Engineer: The target is a virulence factor domain-containing protein from unclassified Chloroflexota, possibly a single domain of it.

Target sequence: MATLSIIWWRDIPAQVVAKDGRRSSKVVLHPRFQVAIDKAANRAGRREYNAYIAEWRKTQRPCGDDLETEVRTEAERLETEYTKHHLAELIQSGGVAGGPALPPATTSEISAT

Starting minibinder: GEEELIEKVEKLDMNDFDDQLLFMKIVRELAKMGLSKKAKRAIRRKAKKAEDWTGLQKEKIRDILQ

Computed backbone of the complex, before any changes:
């Protein structure tokens, strides 16, 4: 049974992975997603090693056997849904969909984490 | 101990998300033990294989290896 996973840092997607036994395919989303994750982690004060890694999660669903097509199709959907504006909102909330805008990070705030 | 964790690191598939996350957790444990030269070499070797890391992930590993 093939499965498709989306890898998220909080509510920001980073990559799509499909697996079927030992076969796998992966797409890493456009660099703006990784930049958004870094900025959101900074904004939320979650740059400290343990805090940063604790926010990674994945979601899964069954998918078809053409793993390459499955990851490409889902990645295109995510690239369309997560516009530049949508990512900017997520950065401001520290990566929490629908969350309140957080104050900008400062050196003293981020160094404490 | 340290040798067991190093062996576990060497067996990780850095193209796999679950293994990448486990890598970061093992690196933390190795750092608590003083992060020997042997441990640093293993970490550096495996980190080179992780092509899909964020800038922050790369920064954290770079800082530990200093």
């Amino acid at each position: 049974m093939a499965t498709l996973s989306i890898i998220w840092w909080r509510d920001i997607p980073a990559q799509v992975v499909a697996k079927d036994g030992r076969r796998s395919s992966k797409v890493v989303l456009h660099p703006r997603f990784q930049v958004a994750i870094d900025k959101a982690a900074n904004r939320a004060g979650r740059r400290e090693y343990n805090a940063y890694i604790a926010e990674w999660r994945k979601t899964q669903r069954p998918c078809g056997d053409d793993l390459e097509t499955e990851v490409r199709t889902e990645a295109e959907r995510l690239e369309t849904e997560y516009t530049k504006h949508h990512l900017a909102e997520l950065i401001q909330s520290g990566g929490v969909a629908g969350g309140p805008a957080l104050p900008p990070a400062t050196t003293s705030e981020i160094s404490a984490t | 101990g340290e040798e067991e964790l190093i062996e576990k690191v060497e067996k990780l598939d850095m193209n796999d998300f679950d293994d990448q996350l486990l890598f970061m957790k093992i690196v933390r444990e190795l750092a608590k033990m003083g992060l020997s030269k042997k441990a640093k070499r293993a970490i550096r070797r495996k980190a080179k294989k992780a092509e899909d890391w964020t800038g922050l992930q790369k920064e954290k590993i770079r800082d530990i290896l200093q």

Analyst: All structures and binding effects here are computed predictions, not measurements.

Engineer: The first round makes Leu21→Val and Arg28→Lys in the binder. Leu21 grazes target Ile53, while Arg28 lies against target Tyr49 and Asn50, hydrogen-bonding to the latter. What happens?

Analyst: The pair is predicted to bind more weakly and is dropped. Val21 has no steady contact, and Lys28 only touches target Asn50. Shorter side chains may loosen this helix's hold, but neither mutation is isolated.

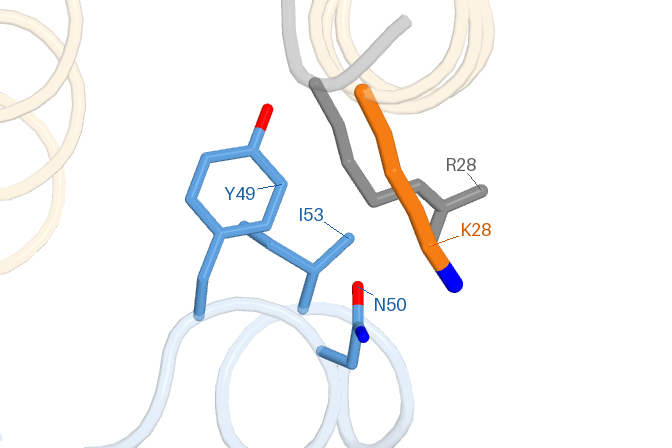
Arg28→Lys near target Tyr49, Asn50 and Ile53, with the old side chain gray, the new one orange and the target's residues blue. These views use one predicted model apiece and draw its polar contacts as dashes; the discussion ignores those that don't recur across predictions.

Engineer: What about Met24→Ile, Trp53→Leu and Leu56→Val? Met24 rests on target Tyr49 and Ile53, and Trp53 brushes target Gln34. Leu56 contacts target Arg47 and Tyr52, with a backbone hydrogen bond to Asp38.

Analyst: The calculation strongly disfavors them. It finds no reliable placement for the binder, so contacts cannot explain why.

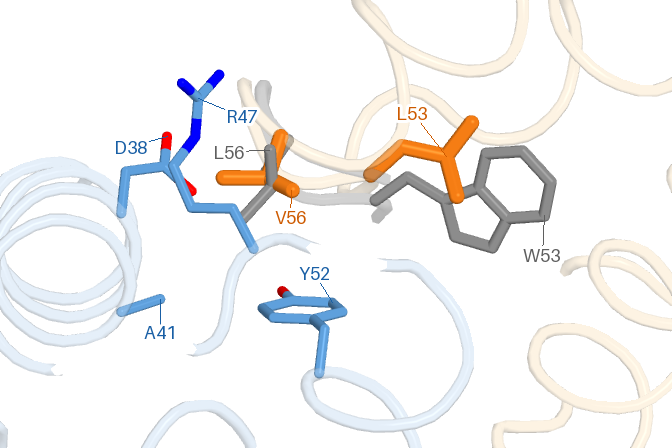
Leu56→Val and Trp53→Leu, with target Asp38, Ala41, Arg47 and Tyr52.

Engineer: Next come Asn15→Asp, Met24→Arg and Thr54→Asn. Besides Met24's contacts, Asn15 hydrogen-bonds to target Lys26, and Thr54 touches target Gln34 and Trp56 while hydrogen-bonding to Asp38 and Tyr52.

Analyst: Predicted binding is much weaker, again without a trustworthy pose. A charge on a nonpolar patch could be costly, though Arg24 is only one suspect.

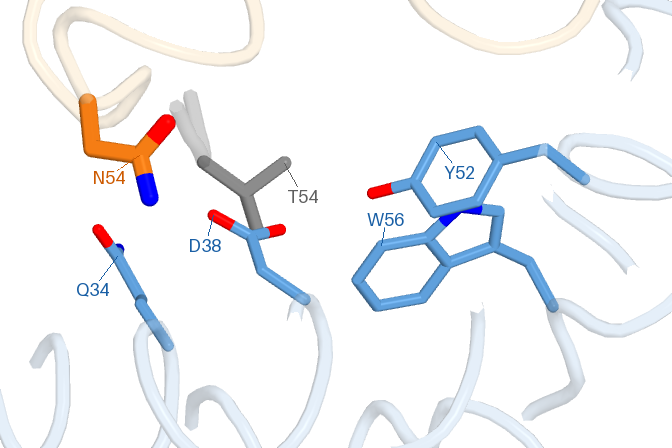
Thr54→Asn laid onto the earlier design's pose, with target Gln34, Asp38, Tyr52 and Trp56.

Engineer: And Leu56→Arg with Lys60→Phe? Both old residues meet target Arg47: Leu56 leans on it, and Lys60 hydrogen-bonds to its backbone, close to its positive charge, while touching target Tyr49.

Analyst: The calculation is indifferent, so the starting design stays. Phe60 contacts target Tyr49 and Tyr52, but Arg56 inherits the bond to target Arg47 and the like-charge encounter. Hydrogen bonds to target Asp38 also disappear, so gains and losses may cancel.

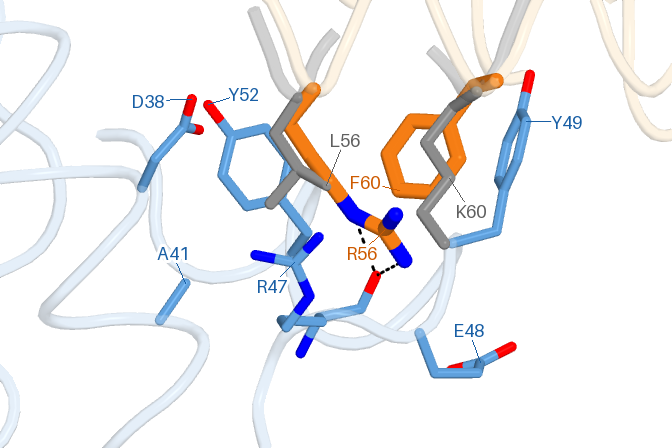
Leu56→Arg and Lys60→Phe among target Asp38, Arg47, Tyr49 and Tyr52.

Engineer: Arg28→Glu reverses a charge beside target Tyr49 and Asn50. Does it matter?

Analyst: Predicted binding hardly changes, and Arg28 stays. Glu28 keeps both contacts and the hydrogen bond, suggesting that positive charge is not essential here.

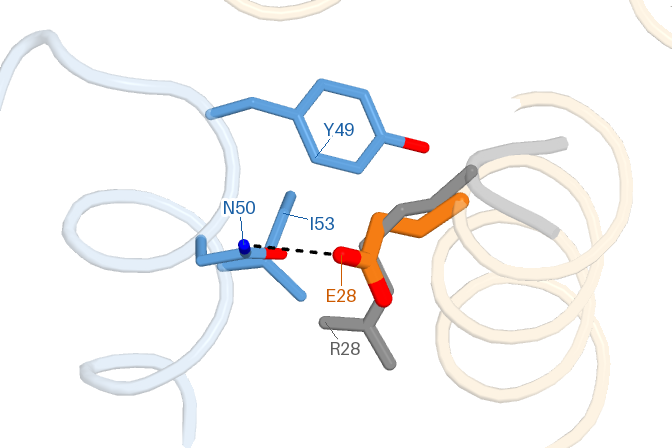
Arg28→Glu beside target Tyr49, Asn50 and Ile53.

Engineer: How does Leu56→Met fare, where the leucine meets target Arg47 and Tyr52?

Analyst: It is neither favored nor disfavored, and is not kept. Met56 also reaches target Asp38 and Ala41, but its flexibility may offset the extra contact.

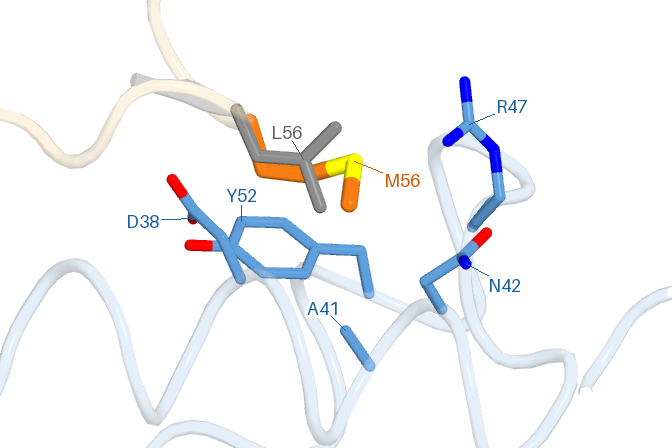
Leu56→Met with target Asp38, Ala41, Arg47 and Tyr52.

Engineer: Binder Phe17 sits on target Ile7 and Trp56. What does Phe17→Ile do?

Analyst: It is predicted to bind more weakly. Ile17 retains target Ile7 but loses Trp56, and binder Asn15 loses its backbone bond to target Lys26. The broad ring probably spans a surface that isoleucine cannot.

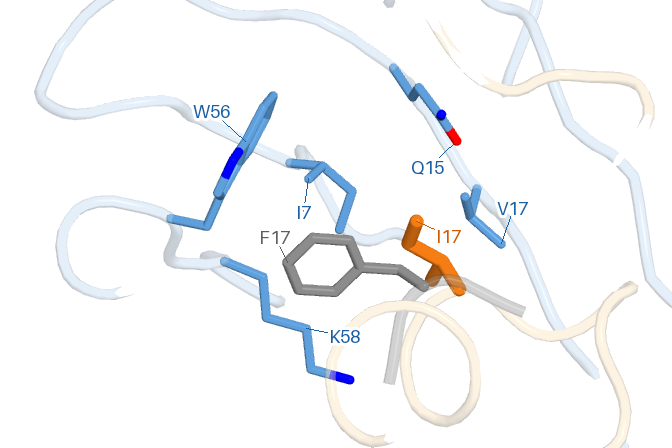
Phe17→Ile near target Ile7, Trp56 and Lys58.

Engineer: And Leu56→Ile, at the spot bordered by target Asp38, Arg47 and Tyr52?

Analyst: This is predicted to bind much more tightly and becomes the best design so far. Ile56 keeps leucine's contacts and also presses against target Asp38, while binder Thr54 gains target Ile37. Methionine reaches Asp38 too without benefit, so isoleucine's stiffer, branched shape likely matters.

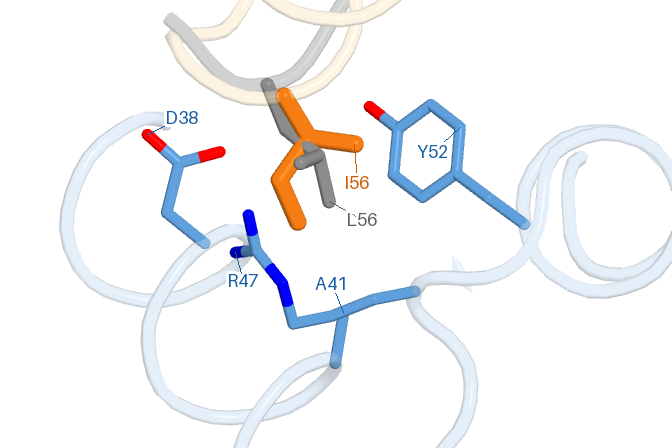
Leu56→Ile among target Asp38, Ala41, Arg47 and Tyr52.

Engineer: On that design, take Arg28→Lys, Lys60→Leu and Ile64→Leu. All three old residues touch target Tyr49. Arg28 now also forms a salt bridge with target Glu48, and Lys60 bonds to the backbone of target Arg47.

Analyst: The calculation favors the trio, which is carried forward. Both polar links go, all three still touch target Tyr49, and Leu60 adds target Tyr52. Nonpolar cover for the tyrosine rings plausibly helps, though the credit is shared.

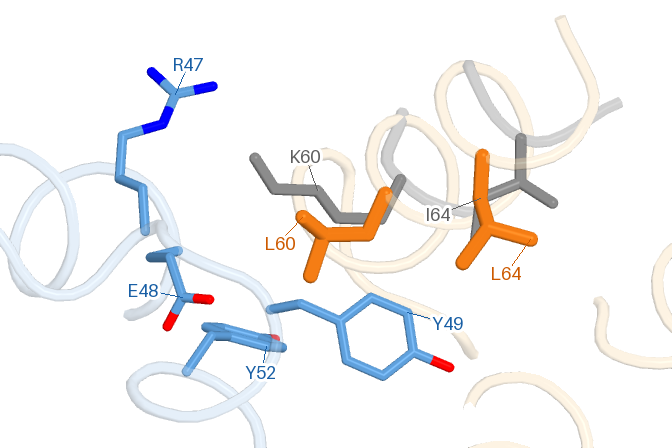
Lys60→Leu and Ile64→Leu with target Arg47, Tyr49 and Tyr52.

Engineer: What of Leu21→Met and Gln57→Met? Leu21 now rests on target Trp56, and Gln57 on target Tyr52.

Analyst: Together they are predicted to bind more tightly, giving a new best design so far. Met21 keeps its contact, and Met57 spans target Tyr52, Ile53 and Trp56. A pliable nonpolar chain probably suits that patch better than an amide, although Met21 may contribute.

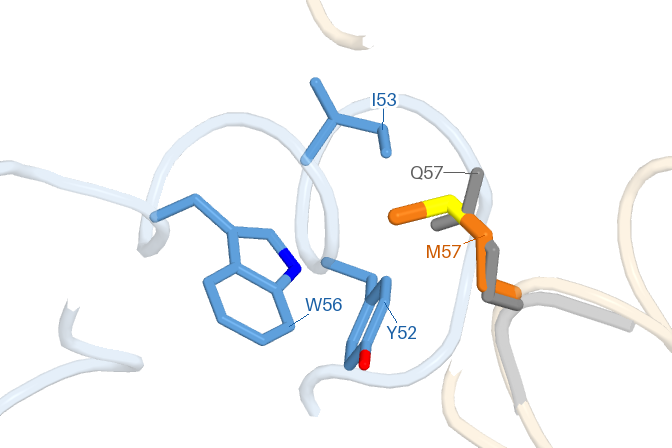
Gln57→Met against target Tyr52, Ile53 and Trp56.

Engineer: Consider Asn15→Gln, Val27→Met and Leu60→Lys. Asn15 has a backbone bond to target Lys26, Val27 skims target Tyr49, and Leu60 covers target Tyr49 and Tyr52.

Analyst: They are strongly disfavored by the calculation. Gln15 adds a hydrogen bond and Met27 settles on target Tyr49, but Lys60 gives up target Tyr52 and returns beside Arg47. Lost packing and charge repulsion may outweigh the gains.

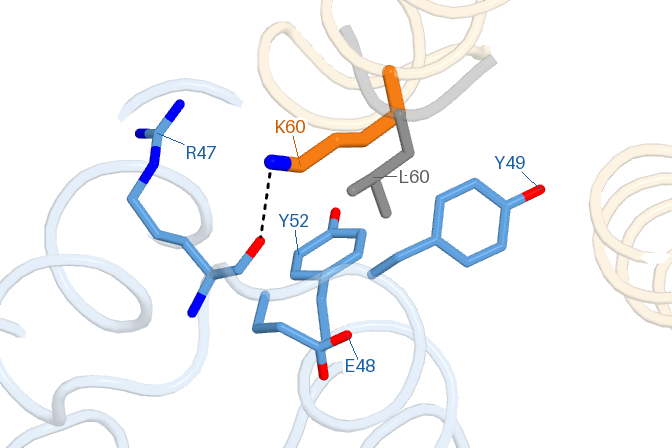
Leu60→Lys near target Arg47, Tyr49 and Tyr52.

Engineer: Then Ile56→Leu with Leu60→Phe? Ile56 contacts target Asp38, Arg47 and Tyr52, and Leu60 the two tyrosines.

Analyst: The pair is predicted to bind far more weakly. Leu56 keeps the same partners and Phe60 adds target Arg47 and Glu48, so contacts alone don't explain it. Undoing the earlier gain from isoleucine is a likely cause.

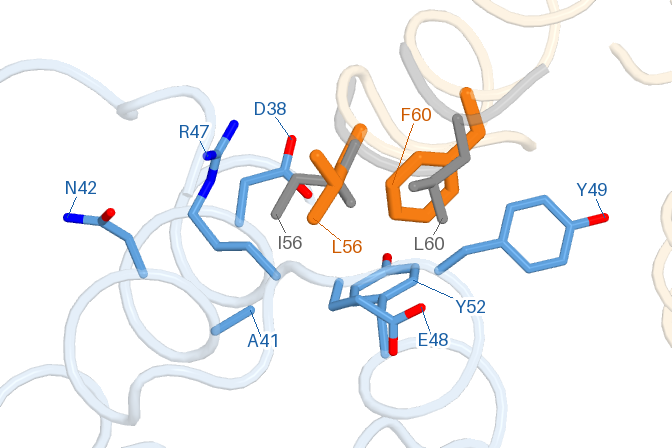
Ile56→Leu and Leu60→Phe with target Asp38, Arg47, Glu48, Tyr49 and Tyr52.

Engineer: How about Asn15→Glu, Met24→Tyr and Met57→Trp? Asn15 bonds to target Lys26, Met24 lies on target Tyr49 and Ile53, and Met57 on target Tyr52, Ile53 and Trp56.

Analyst: Much weaker binding is predicted. The rings keep the methionines' partners, and Glu15 forms a salt bridge with target Lys26, while binder Asp52 loses its links to target Lys26 and Gln15. Glu15 may compete for the lysine, or the rings may be too bulky.

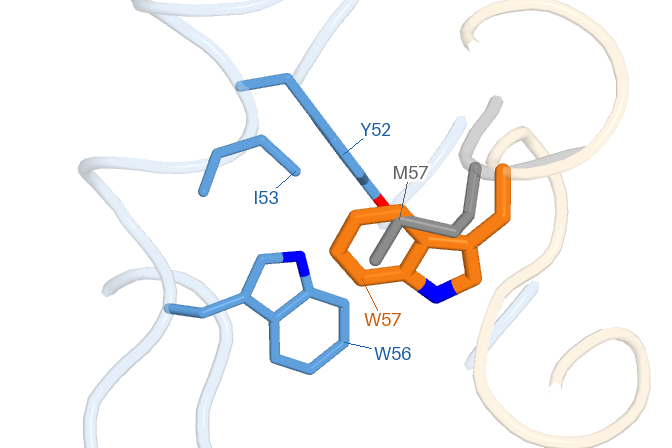
Met57→Trp beside target Tyr52, Ile53 and Trp56.

Engineer: Those same methionines both touch target Ile53. What follows from Met24→Gln and Met57→Arg?

Analyst: The calculation disfavors this heavily, and the binder shifts. Gln24 scarcely reaches target Ile53. Arg57 keeps target Tyr52 and pairs with Asp38, but leaves Ile53 and Trp56. A salt bridge seems a poor trade for nonpolar packing.

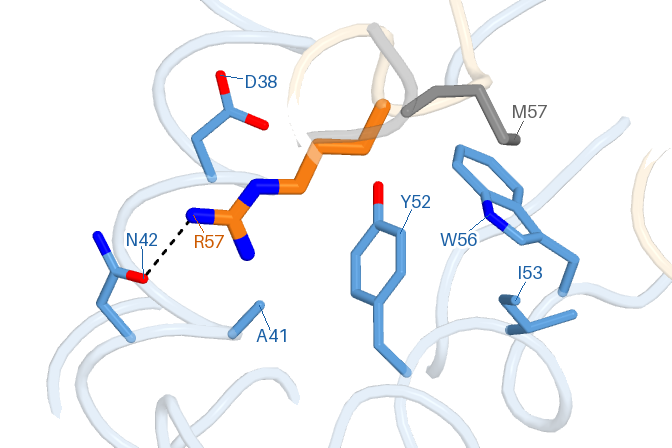
Met57→Arg with target Asp38, Tyr52, Ile53 and Trp56.

Engineer: Now Asp52→Phe, Met57→Leu and Leu60→Phe. Asp52 has a salt bridge to target Lys26 and hydrogen bonds to Gln15 and, through backbone, Gln34. Met57 and Leu60 cover the target's aromatic patch.

Analyst: This variant is predicted to bind much more weakly. Phe52 swaps those polar links for contact with target Trp56, Leu57 holds only target Tyr52, and Phe60 only target Tyr49. Any of these losses could contribute.

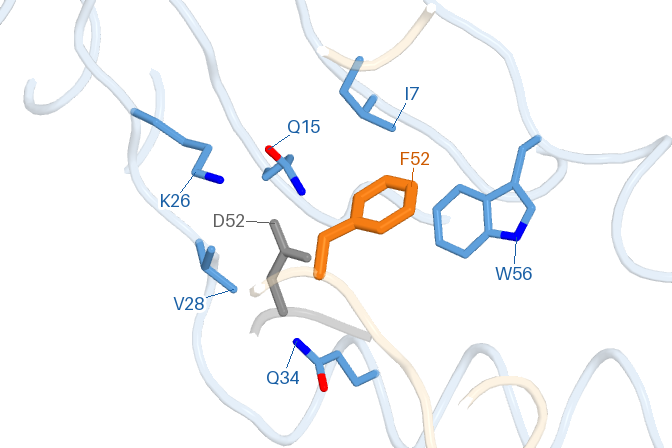
Asp52→Phe near target Gln15, Lys26, Gln34 and Trp56.

Engineer: Binder Glu59 forms a salt bridge with target Arg47. What about Glu59→Thr?

Analyst: The prediction is essentially unchanged, and Glu59 stays. Thr59 hardly reaches the arginine, so the bridge appears to be worth little, perhaps because water competes for both charges.

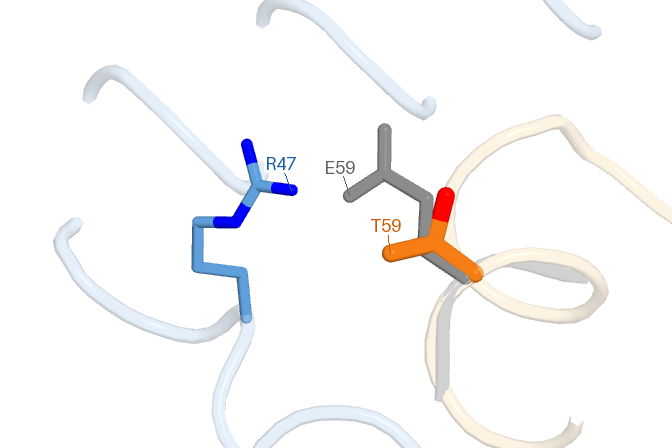
Glu59→Thr beside target Arg47.

Engineer: And Trp53→Tyr, where the tryptophan only brushes target Gln34?

Analyst: It is disfavored by the calculation. Tyr53 makes the same faint contact, so the interface offers no clear reason. Tryptophan may support the binder's own loop.

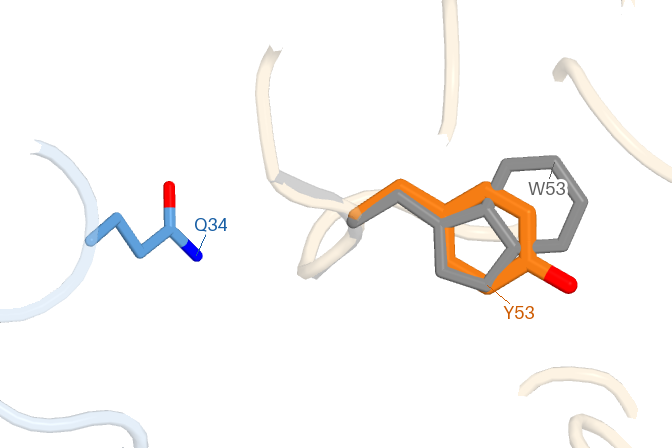
Trp53→Tyr beside target Gln34.

Engineer: Which design is best overall?

Analyst: The one carrying Leu21→Met, Arg28→Lys, Leu56→Ile, Gln57→Met, Lys60→Leu and Ile64→Leu. It has a confidently modelled interface and is predicted to bind far more tightly than the start.

Final sequence: GEEELIEKVEKLDMNDFDDQMLFMKIVKELAKMGLSKKAKRAIRRKAKKAEDWTGIMKELIRDLLQ

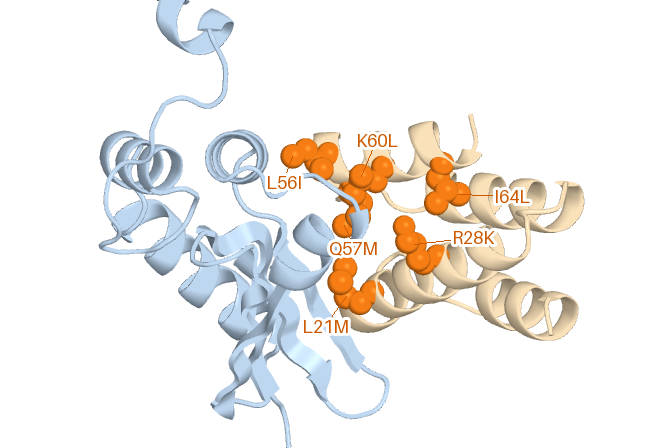
The final complex, with the target pale blue, the binder pale orange and side chains that differ from the start as orange spheres.

Engineer: What does this target want from a binder?

Analyst: The predictions favor nonpolar cover for target Tyr49, Tyr52, Ile53 and Trp56. The clearest single preferences are isoleucine at binder position 56 and phenylalanine at 17. Methionines at 21, 24 and 57 and leucines at 60 and 64 complete that surface, though their evidence comes from combined mutations.

Around it, the favored design keeps binder Asp52 linked to target Gln15 and Lys26, Thr54 hydrogen-bonded to target Tyr52, and backbone bonds from 55 and 56 to target Asp38. Binder Trp53 is worth keeping despite its faint contact, whereas the charges at 28 and 59 look negotiable.

The calculations argue against polar or bulky replacements at 24 and 57, returning lysine to 60 beside target Arg47, and giving up Asp52's polar links. Extra contacts alone do not ensure tighter predicted binding, so shape appears to matter as well.